# Reading a Binder Interface on a BolA-like Protein

## The target and its site

The target is a BolA-like protein from the Saccharomycetales, the order that includes baker's yeast; the sequence may be one domain of it. Proteins of this family are best known for their links to iron-sulfur cluster handling.

Target: MWKIAIRRYTTLGLDPAEKHIYDKLQKALDPKSLFVKDVSGGCGSMYAINIESKAFNGINVVKQHRLVNSILKDEISKWHGLQLVTKPVKD

The binder is an antibody Fv, one heavy and one light variable domain, each numbered straight along its own chain.

Starting binder: VH: QVQLLESGGKLVKPGGSLRLSCAASGFTFSSYRMIWIRQAPGKGLEWISYINANGSFKIYADSLMGRFTISRDNAKNSLYLQMNSLRTEDTAVYYCARGNGGGGGGRNPWDGLDHWGQGTLVTVSS VL: DIVMTQSPLSLPVTPGEPASISCRSSQSLAPNERFNFLEWYLQKPGQSPQLLIYLASNRFSGVPDRFSGSGSGTDFTLKISRVEAEDAGVYYCMQSLQRLYTFGGGTKVEIK

Structure prediction before any mutation:
């Protein structure tokens, strides 16, 4: 049972709800960097998210935020707040 | 109003086992992450284990080498630490702490330790 | 793990004088440039630690305004504008960015 309930890779340290959001954004946007943290004290109702992705290249911040909101539509509908930072990747 | 009270610390021989308890009151225990921290005599603070609100996710410090198990009983408002194969370097005061910095209703990303118990002393000596 | 380094190790202070404690992290604690995930705790003699400052600069409820936190990224400072006898103890910084959270080694403030 320990392997079901225990996350061994401590450098990420994400709880199950944070990991769900992280994995969803990772799959959808293949980010260069991604930060996800529940800021509601573990209630799962407020998140801080920082994403750096090539998917944001060439579009303004409003469109970048709309893209994230569309990916997380079902999750955000249940939240009380979201602190979102998006950043394009440029070489 | 928030109160955390550790118990169960005592003198134990190396290789022995001990179970610590933390009784919580003054808040909705089942809604909060809980943490064990220890402090060896004359030394600093070490975060050793974390458990989420429903008990489904747990993290342990690598230094424990798999010897300790955190658990909670939300019906009894209690947090536990089962310690096995105890070593002299496990000698410390053990604190339970509540995760979530007073800003649980605020719009900040903080989930640090806002309340600590008084600690219980575990001594591992032959 | 994120390593937290405090200085000085010991700080003798005359009552009424200011005190300043430094904390440095091995990596930035400001991933979104809005919040610095650093806390300050005080452990008075014979007591458990108590929270003073969260997110680098916010005083916890009931903490006197003589305590202030500042800094960003990797370098942080706790200041006590006028030290009182009750401020004696060991001060710890802690990063709250990456679980497992880690503490600095502590700074012992002694009243002369």
């Amino acid at each position: 049972m320990w392997k079901i309930a225990i996350r061994r890779y401590t450098t990420l340290g994400l709880d199950p709800a944070e990991k769900h959001i992280y994995d969803k954004l990772q799959k959808a946007l293949d980010p260069k960097s991604l930060f996800v943290k529940d800021v509601s004290g573990g209630c799962g109702s407020m998140y801080a998210i920082n994403i750096e992705s090539k998917a944001f290249n060439g579009i303004n911040v409003v469109k970048q935020h709309r893209l994230v909101n569309s990916i997380l539509k079902d999750e955000i509908s249940k939240w009380h707040g979201l602190q979102l930072v998006t950043k394009p990747v440029k070489d | 109003q928030v109160q955390l009270l550790e118990s169960g610390g005592k003198l134990v021989k190396p290789g022995g086992s001990l179970r610590l308890s933390c009784a919580a009151s003054g808040f909705t225990f089942s809604s909060y992450r809980m943490i064990w921290i220890r402090q060896a005599p004359g030394k600093g603070l070490e975060w050793i284990s974390y458990i989420n609100a429903n008990g489904s996710f747990k993290i342990y410090a690598d230094s424990l080498m798999g010897r300790f198990t955190i658990s909670r009983d939300n019906a009894k408002n209690s947090l536990y630490l089962q310690m096995n194969s105890l070593r002299t370097e496990d000698t410390a005061v053990y604190y339970c702490a509540r995760g979530n910095g007073g800003g649980g209703g605020g719009r900040n990303p903080w989930d640090g330790l806002d309340h600590w118990g008084q600690g219980t002393l575990v001594t591992v000596s032959s | 793990d994120i390593v937290m380094t405090q200085s000085p190790l010991s700080l003798p202070v005359t009552p009424g004088e200011p005190a300043s404690i430094s904390c440095r992290s091995s990596q930035s604690l400001a991933p979104n440039e809005r919040f610095n995930f650093l806390e300050w705790y005080l452990q008075k003699p014979g007591q458990s630690p108590q929270l003073l400052i969260y997110l680098a600069s916010n005083r916890f409820s009931g903490v006197p305004d003589r305590f202030s936190g500042s800094g960003s990224g990797t370098d942080f400072t706790l200041k006590i504008s006028r030290v009182e006898a009750e401020d004696a103890g060991v001060y710890y910084c802690m990063q709250s960015l990456q679980r497992l959270y880690t503490f600095g080694g502590g700074t012992k403030v002694e009243i002369k």

The site on the target is mixed. Strand residues such as Phe35, Met46, Ala48, Ile49 and Val85 offer nonpolar surface, with Val39 beside them in a loop. Lys37 adds positive charge, Asp15 and Glu18 add negative charge, and Ser40 to Cys43 form a small, glycine-rich loop.

Nobody has made or tested any binder described here: the structures are modelled, and so is every effect on binding. Each round changes the best design so far, called the reference.

## Light Arg99 and the heavy second loop

Round 1 is R99F in the third loop of the light chain. Compared with the reference, it is predicted to produce looser binding, so Arg99 stays. The Arg99 side chain hydrogen-bonds to the backbone of target Gly13 and forms a salt bridge with Glu18, though it also sits near the like-charged Lys37. The model doesn't place Phe99 reliably, but an uncharged ring cannot replace the salt bridge, which probably contributes to the loss.

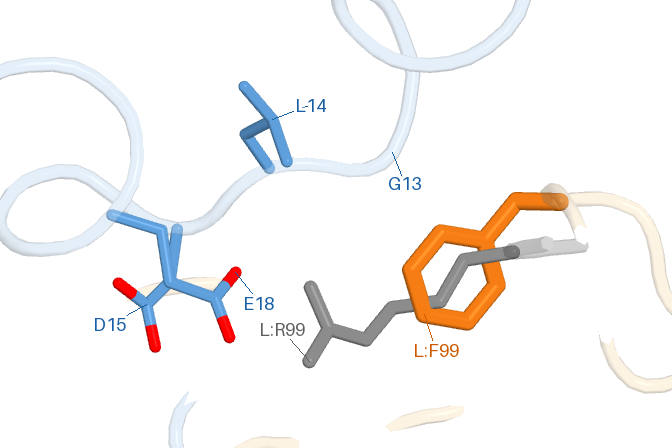
Light R99F, with the old side chain in gray, the new one in orange, and target residues Gly13, Leu14, Asp15 and Glu18 in blue. Here and below, any dashes link polar atoms that lie close in one sampled model; the text counts only contacts that most of the models share.

Round 2 is I59L in the second loop of the heavy chain. Under this replacement, the predicted affinity does not move, and the reference is unchanged. Ile59 rests against target Thr10 and Gly13, while Leu59 holds no lasting contact. The two side chains are similar in size and equally nonpolar, which may be why so little changes.

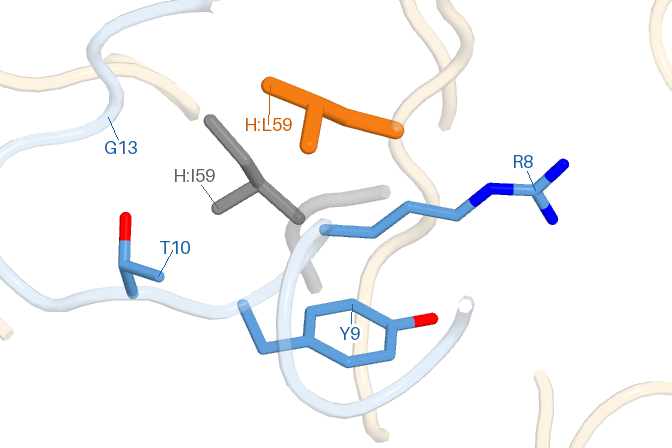
Heavy I59L beside target residues Arg8, Tyr9, Thr10 and Gly13.

Round 3 combines three heavy-chain replacements: S56V in the second loop, and G103L and P109F in the third. Carrying them, the binder is probably weaker than the reference, and all three are dropped. Only Pro109 has a steady contact beforehand, against target Val39. None of the new side chains is placed reliably, so the contacts don't explain the loss, and it can't be pinned on one position.

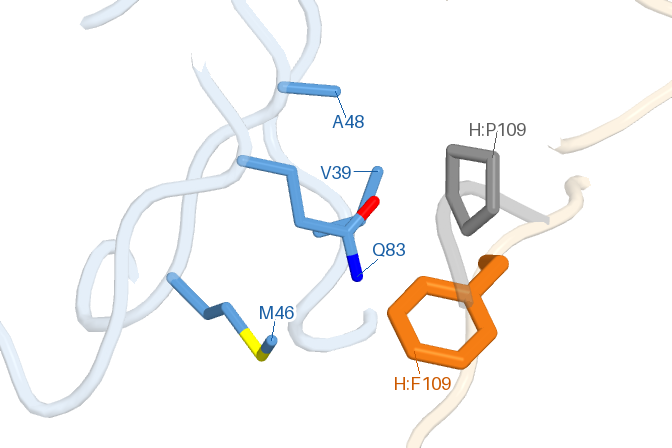
Heavy P109F near target residues Val39, Met46, Ala48 and Gln83.

Round 4 is F57R in the heavy second loop. After it, the binder is expected to show a loss in affinity relative to the reference, which keeps Phe57. That ring covers target Leu14, Asp15 and Pro16. Arg57 has no dependable position in the model, but exchanging an aromatic ring for a charged chain likely sacrifices nonpolar cover over Leu14 and Pro16.

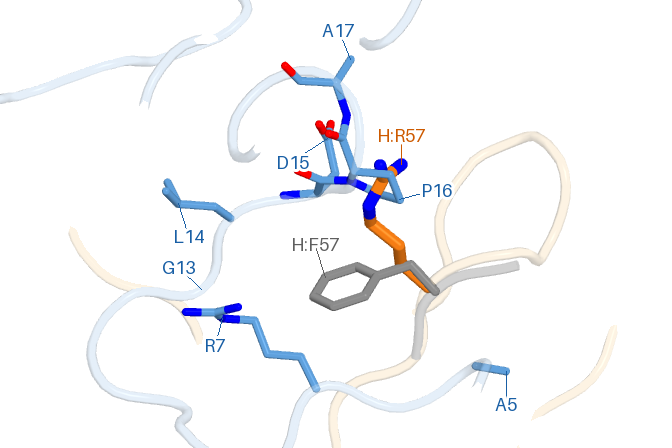
Heavy F57R, laid onto the earlier design's pose, with target residues including Leu14, Asp15 and Pro16.

## The third loops of both chains

Round 5 is R107Y in the heavy third loop. Honestly, the R107Y mutant looks like a wash in the predictions, and the reference stands. Arg107 only skims target Met46, His80 and Gln83. Tyr107 settles against Met46, and its backbone hydrogen-bonds to Gln83. Light Arg99 also moves out of its close approach to Lys37. These changes look favorable, so the contacts don't explain the lack of a gain.

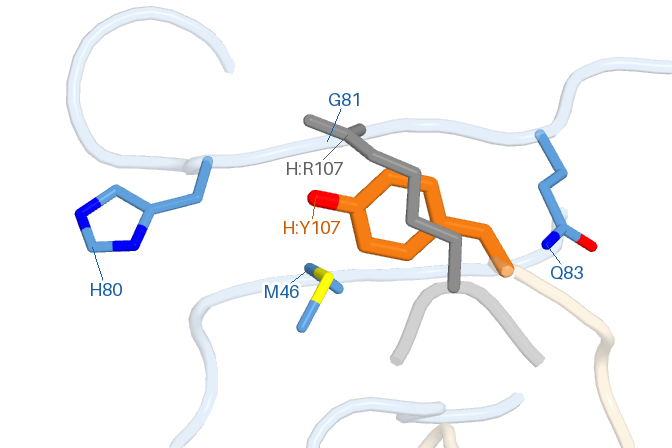
Heavy R107Y with target residues Met46, His80, Gly81 and Gln83.

Round 6 is S96T in the light third loop. Compared with the reference, it is predicted to produce equivalent binding, and Ser96 remains. The backbone of Ser96 hydrogen-bonds to target Lys37; Thr96 merely comes near that lysine. Serine and threonine are both small and polar, which may explain why the exchange is tolerated.

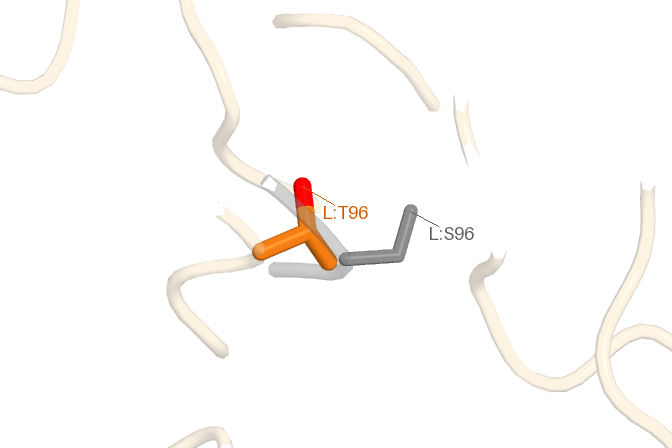
Light S96T, where no target residue is close enough to be drawn.

Round 7 pairs K58L in the heavy second loop with P109R in the heavy third loop. Under this pair, the predicted affinity moves downward, and neither replacement is kept. Lys58 has no steady partner, whereas Pro109 lies against target Val39. Neither new side chain is placed with confidence. A charged Arg109 beside nonpolar Val39 may be a poor match, but the pair leaves each share of the loss unknown.

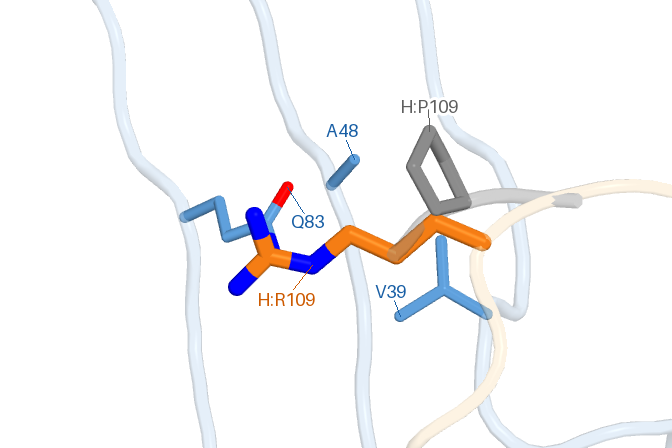
Heavy P109R, laid onto the earlier design's pose, near target residues Val39, Ala48 and Gln83.

## The light first loop

Round 8 pairs N32S with R34G in the light first loop. Carrying both, the binder is probably no different from the reference, which is retained. Asn32 and Ser32 both rest against target Asn50. Arg34 only grazes Gln83, and Gly34 loses even that. With one contact preserved and only a weak one gone, parity is unsurprising.

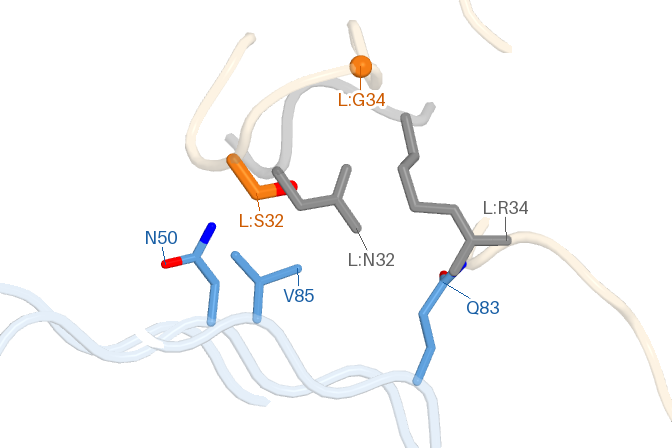
Light N32S and R34G with target residues Asn50, Gln83 and Val85.

Round 9 is E33P, in the same loop. After it, the binder is predicted to show a gain in affinity over the reference, so Pro33 is carried forward. Neither Glu33 nor Pro33 has a steady contact with the target, so the contacts offer no explanation.

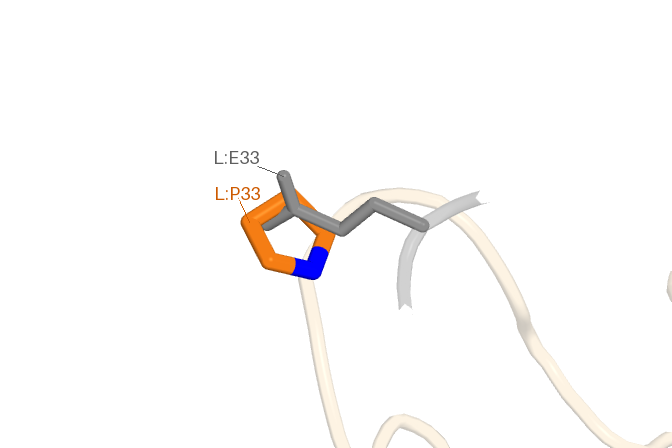
Light E33P, where no target residue is close enough to be drawn.

Round 10 is N32H, next door. Honestly, the N32H mutant looks like an improvement by prediction, and His32 joins the reference. Asn32 contacts only target Asn50. His32 reaches Phe35, Ala48, Ile49, Gln83 and Val85, and its side chain hydrogen-bonds to the backbone of Gln83. Nearby, light Pro33 now meets Val85, and light Phe35 meets Val39 and Ala48. The larger aromatic ring probably helps by covering more nonpolar surface while still offering a polar group.

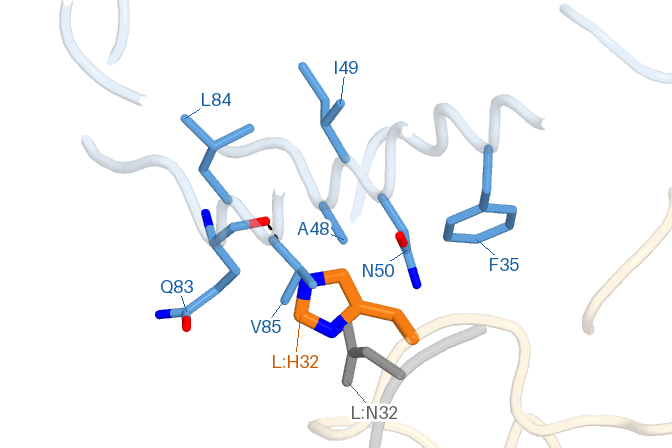
Light N32H, with the old binder laid onto the new pose, among target residues including Phe35, Ala48, Ile49, Gln83 and Val85.

## Where both chains meet the strands

Round 11 combines D111Q in the heavy third loop with F35Q and F37Y in the light first loop. Compared with the reference, the trio is predicted to produce much looser binding, and none of it is kept. Asp111 gives up a salt bridge with target Lys37; the Gln111 side chain instead hydrogen-bonds to the backbone of Asp38. Light Phe35 lies against Val39, Ala48 and Gln83, but Gln35 only brushes Gln83. Light Phe37 touches Phe35, Lys37 and Val39, while Tyr37 keeps only Lys37. Lost charge pairing and lost nonpolar cover may both matter, in unknown proportion.

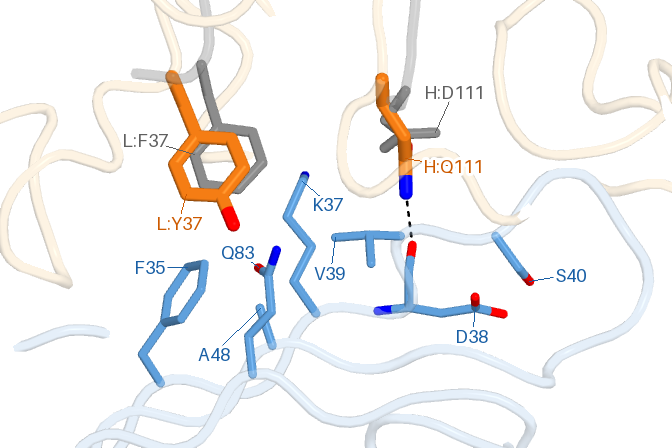
Light F37Y and heavy D111Q, with target residues including Phe35, Lys37, Asp38 and Val39.

Round 12 pairs R33T in the heavy first loop with P109Y in the heavy third loop. Under this pair, the predicted affinity moves upward, and both enter the reference. Arg33 loses its contact with target Gly41, including a side-chain hydrogen bond to that residue's backbone; Thr33 is merely near Gly41 and Gly42. Tyr109 keeps Val39 and adds Met46. The larger aromatic side chain may outweigh what is lost at position 33, though the pair was not separated.

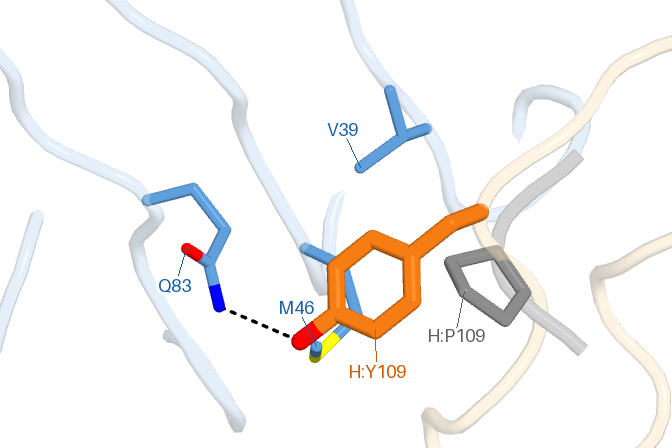
Heavy P109Y with target residues Val39, Met46 and Gln83.

Round 13 is F37Q, alone, in the light first loop. Carrying it, the binder is probably far weaker than the reference, which keeps Phe37. Gln37 hydrogen-bonds to target Lys37 but drops the contacts with Phe35 and Val39. The whole binder shifts: light His32 loses Phe35, Ala48 and its bond to the Gln83 backbone, while heavy Ile59 gains Gly13 and heavy Tyr109 gains Ala48. One polar bond probably can't repay the lost nonpolar contact.

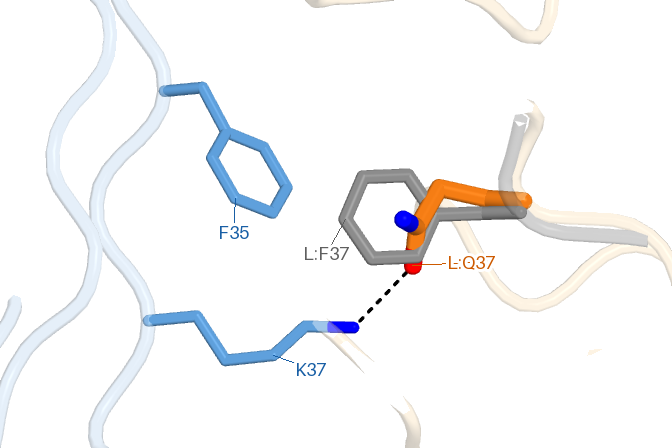
Light F37Q, with the old binder laid onto the new pose, beside target residues Phe35 and Lys37.

## Heavy Tyr109 and light His32

Round 14 pairs Y109M in the heavy third loop with H32S in the light first loop. After both, the binder is expected to show a loss in affinity relative to the reference, and both are rejected. Met109 retains target Met46 but not Val39. Ser32 only approaches Val85, far short of the broad contact His32 makes. Smaller, less extensive contact is a likely cause, but this pair can't divide the blame.

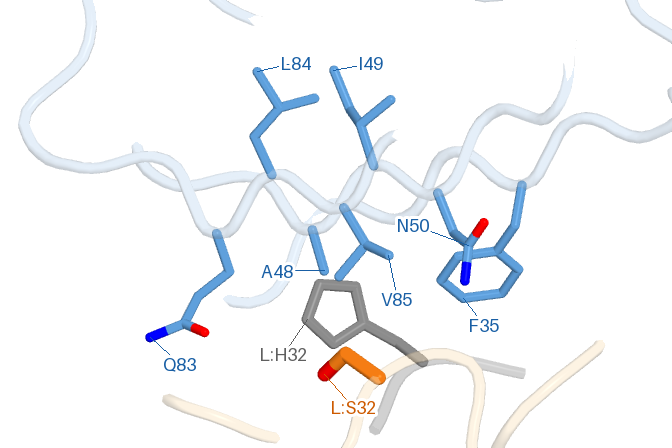
Light H32S among target residues including Phe35, Ala48, Ile49, Gln83 and Val85.

Round 15 is H32S by itself. Honestly, the H32S mutant looks like a step backward in the model, and His32 stays. Ser32 is left close to target Gln83 and Val85 without a firm hold on either, and light Pro33 loses Val85. New contacts from heavy Ile59 to Gly13 and heavy Asn100 to Gly41 don't compensate. Serine is probably too small to fill the space of the ring.

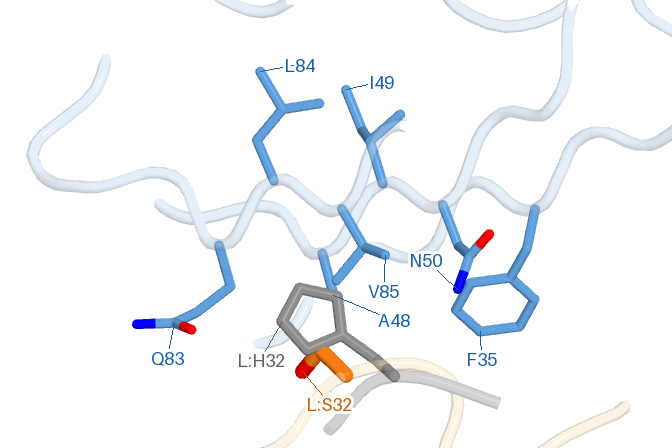
Light H32S, as a single replacement, with target residues including Phe35, Ala48, Ile49, Gln83 and Val85.

## The glycine loop and its surroundings

Round 16 combines T33V in the heavy first loop, N100G in the heavy third loop and R34T in the light first loop. Compared with the reference, the trio is predicted to produce tighter binding, and all three are adopted. Heavy positions 33 and 100 stay only loosely near the target's glycine loop. Light Thr34 gains a hydrogen bond to Gln83, where Arg34 had only grazed it. Elsewhere, the heavy Gly106 backbone bonds to Ser45, and Trp110 pairs backbone to backbone with Val39 and rests against Gly41. The added hydrogen bonds may help, but no single replacement earns the credit.

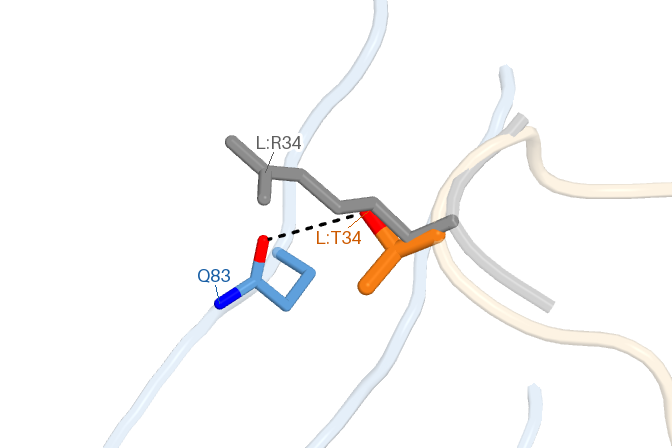
Light R34T beside target residue Gln83.

Round 17 combines N52Y in the heavy second loop with P31R and Y101G in the light first and third loops. Under this trio, the predicted affinity moves sharply downward, and the reference keeps its residues. Tyr52 gains hydrogen bonds to target Asp15 and Glu18, and heavy Asn54 and Asn108 find new contacts. But Arg31 keeps Phe35 while losing the backbone bond that Pro31 makes to Asn50, and Gly101 gives up Tyr101's slight approach to Lys37. The pose shifts, costing heavy Gly102, Gly106 and Tyr109 their contacts with Ser40, Ser45 and Val39. Those losses probably outweigh the gains, though the trio hides which replacement starts them.

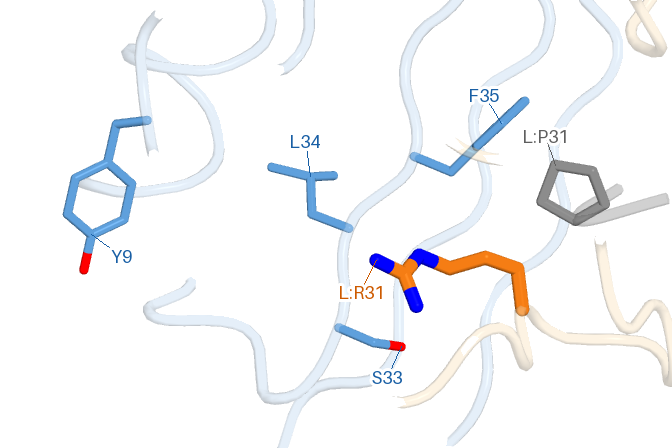
Light P31R with target residues Tyr9, Ser33, Leu34 and Phe35.

## What this target wants from a binder

The best design is the reference left by round 16. It carries R33V, N100G and P109Y in the heavy chain and N32H, E33P and R34T in the light chain. It is predicted to bind far better than the start, through a confidently modelled interface.

Best binder: VH: QVQLLESGGKLVKPGGSLRLSCAASGFTFSSYVMIWIRQAPGKGLEWISYINANGSFKIYADSLMGRFTISRDNAKNSLYLQMNSLRTEDTAVYYCARGGGGGGGGRNYWDGLDHWGQGTLVTVSS VL: DIVMTQSPLSLPVTPGEPASISCRSSQSLAPHPTFNFLEWYLQKPGQSPQLLIYLASNRFSGVPDRFSGSGSGTDFTLKISRVEAEDAGVYYCMQSLQRLYTFGGGTKVEIK

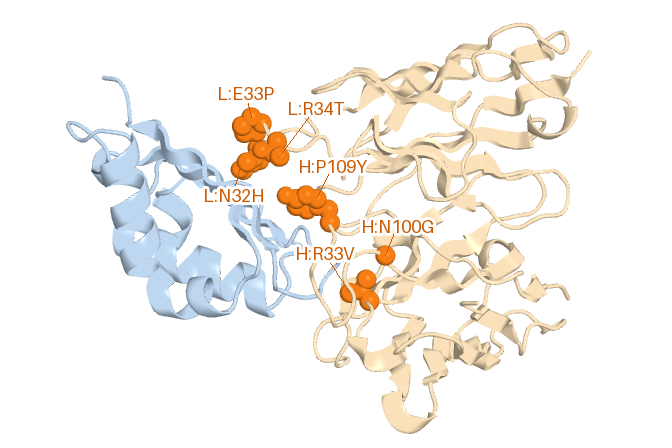
The whole complex, with the target in pale blue, the binder in pale orange, and the side chains that differ from the start as orange spheres.

The predictions favor an aromatic light first loop against the strands. Position 37 wants Phe: Gln alone costs a great deal. Position 32 wants His, which combines broad contact with a hydrogen bond to the Gln83 backbone; Ser alone is worse. Phe at 35 looks valuable, but Gln was tried there only in a group. Pro is favored over Glu at 33, for reasons the contacts don't show.

At the edge, light position 99 wants a positive charge to meet Asp15 and Glu18, and heavy position 57 wants an aromatic ring over Leu14 and Pro16. Tyr at heavy 109 suits Val39 and Met46, but its benefit was never isolated; nor was that of Thr at light 34. Heavy 59 and 107 and light 96 tolerate the single replacements tried.

What to avoid, on these predictions, is trading nonpolar contact at the strands for a lone polar bond, removing the charge at light 99, or judging a replacement by its new contacts alone. A gain in one place can accompany a shift that loosens the rest.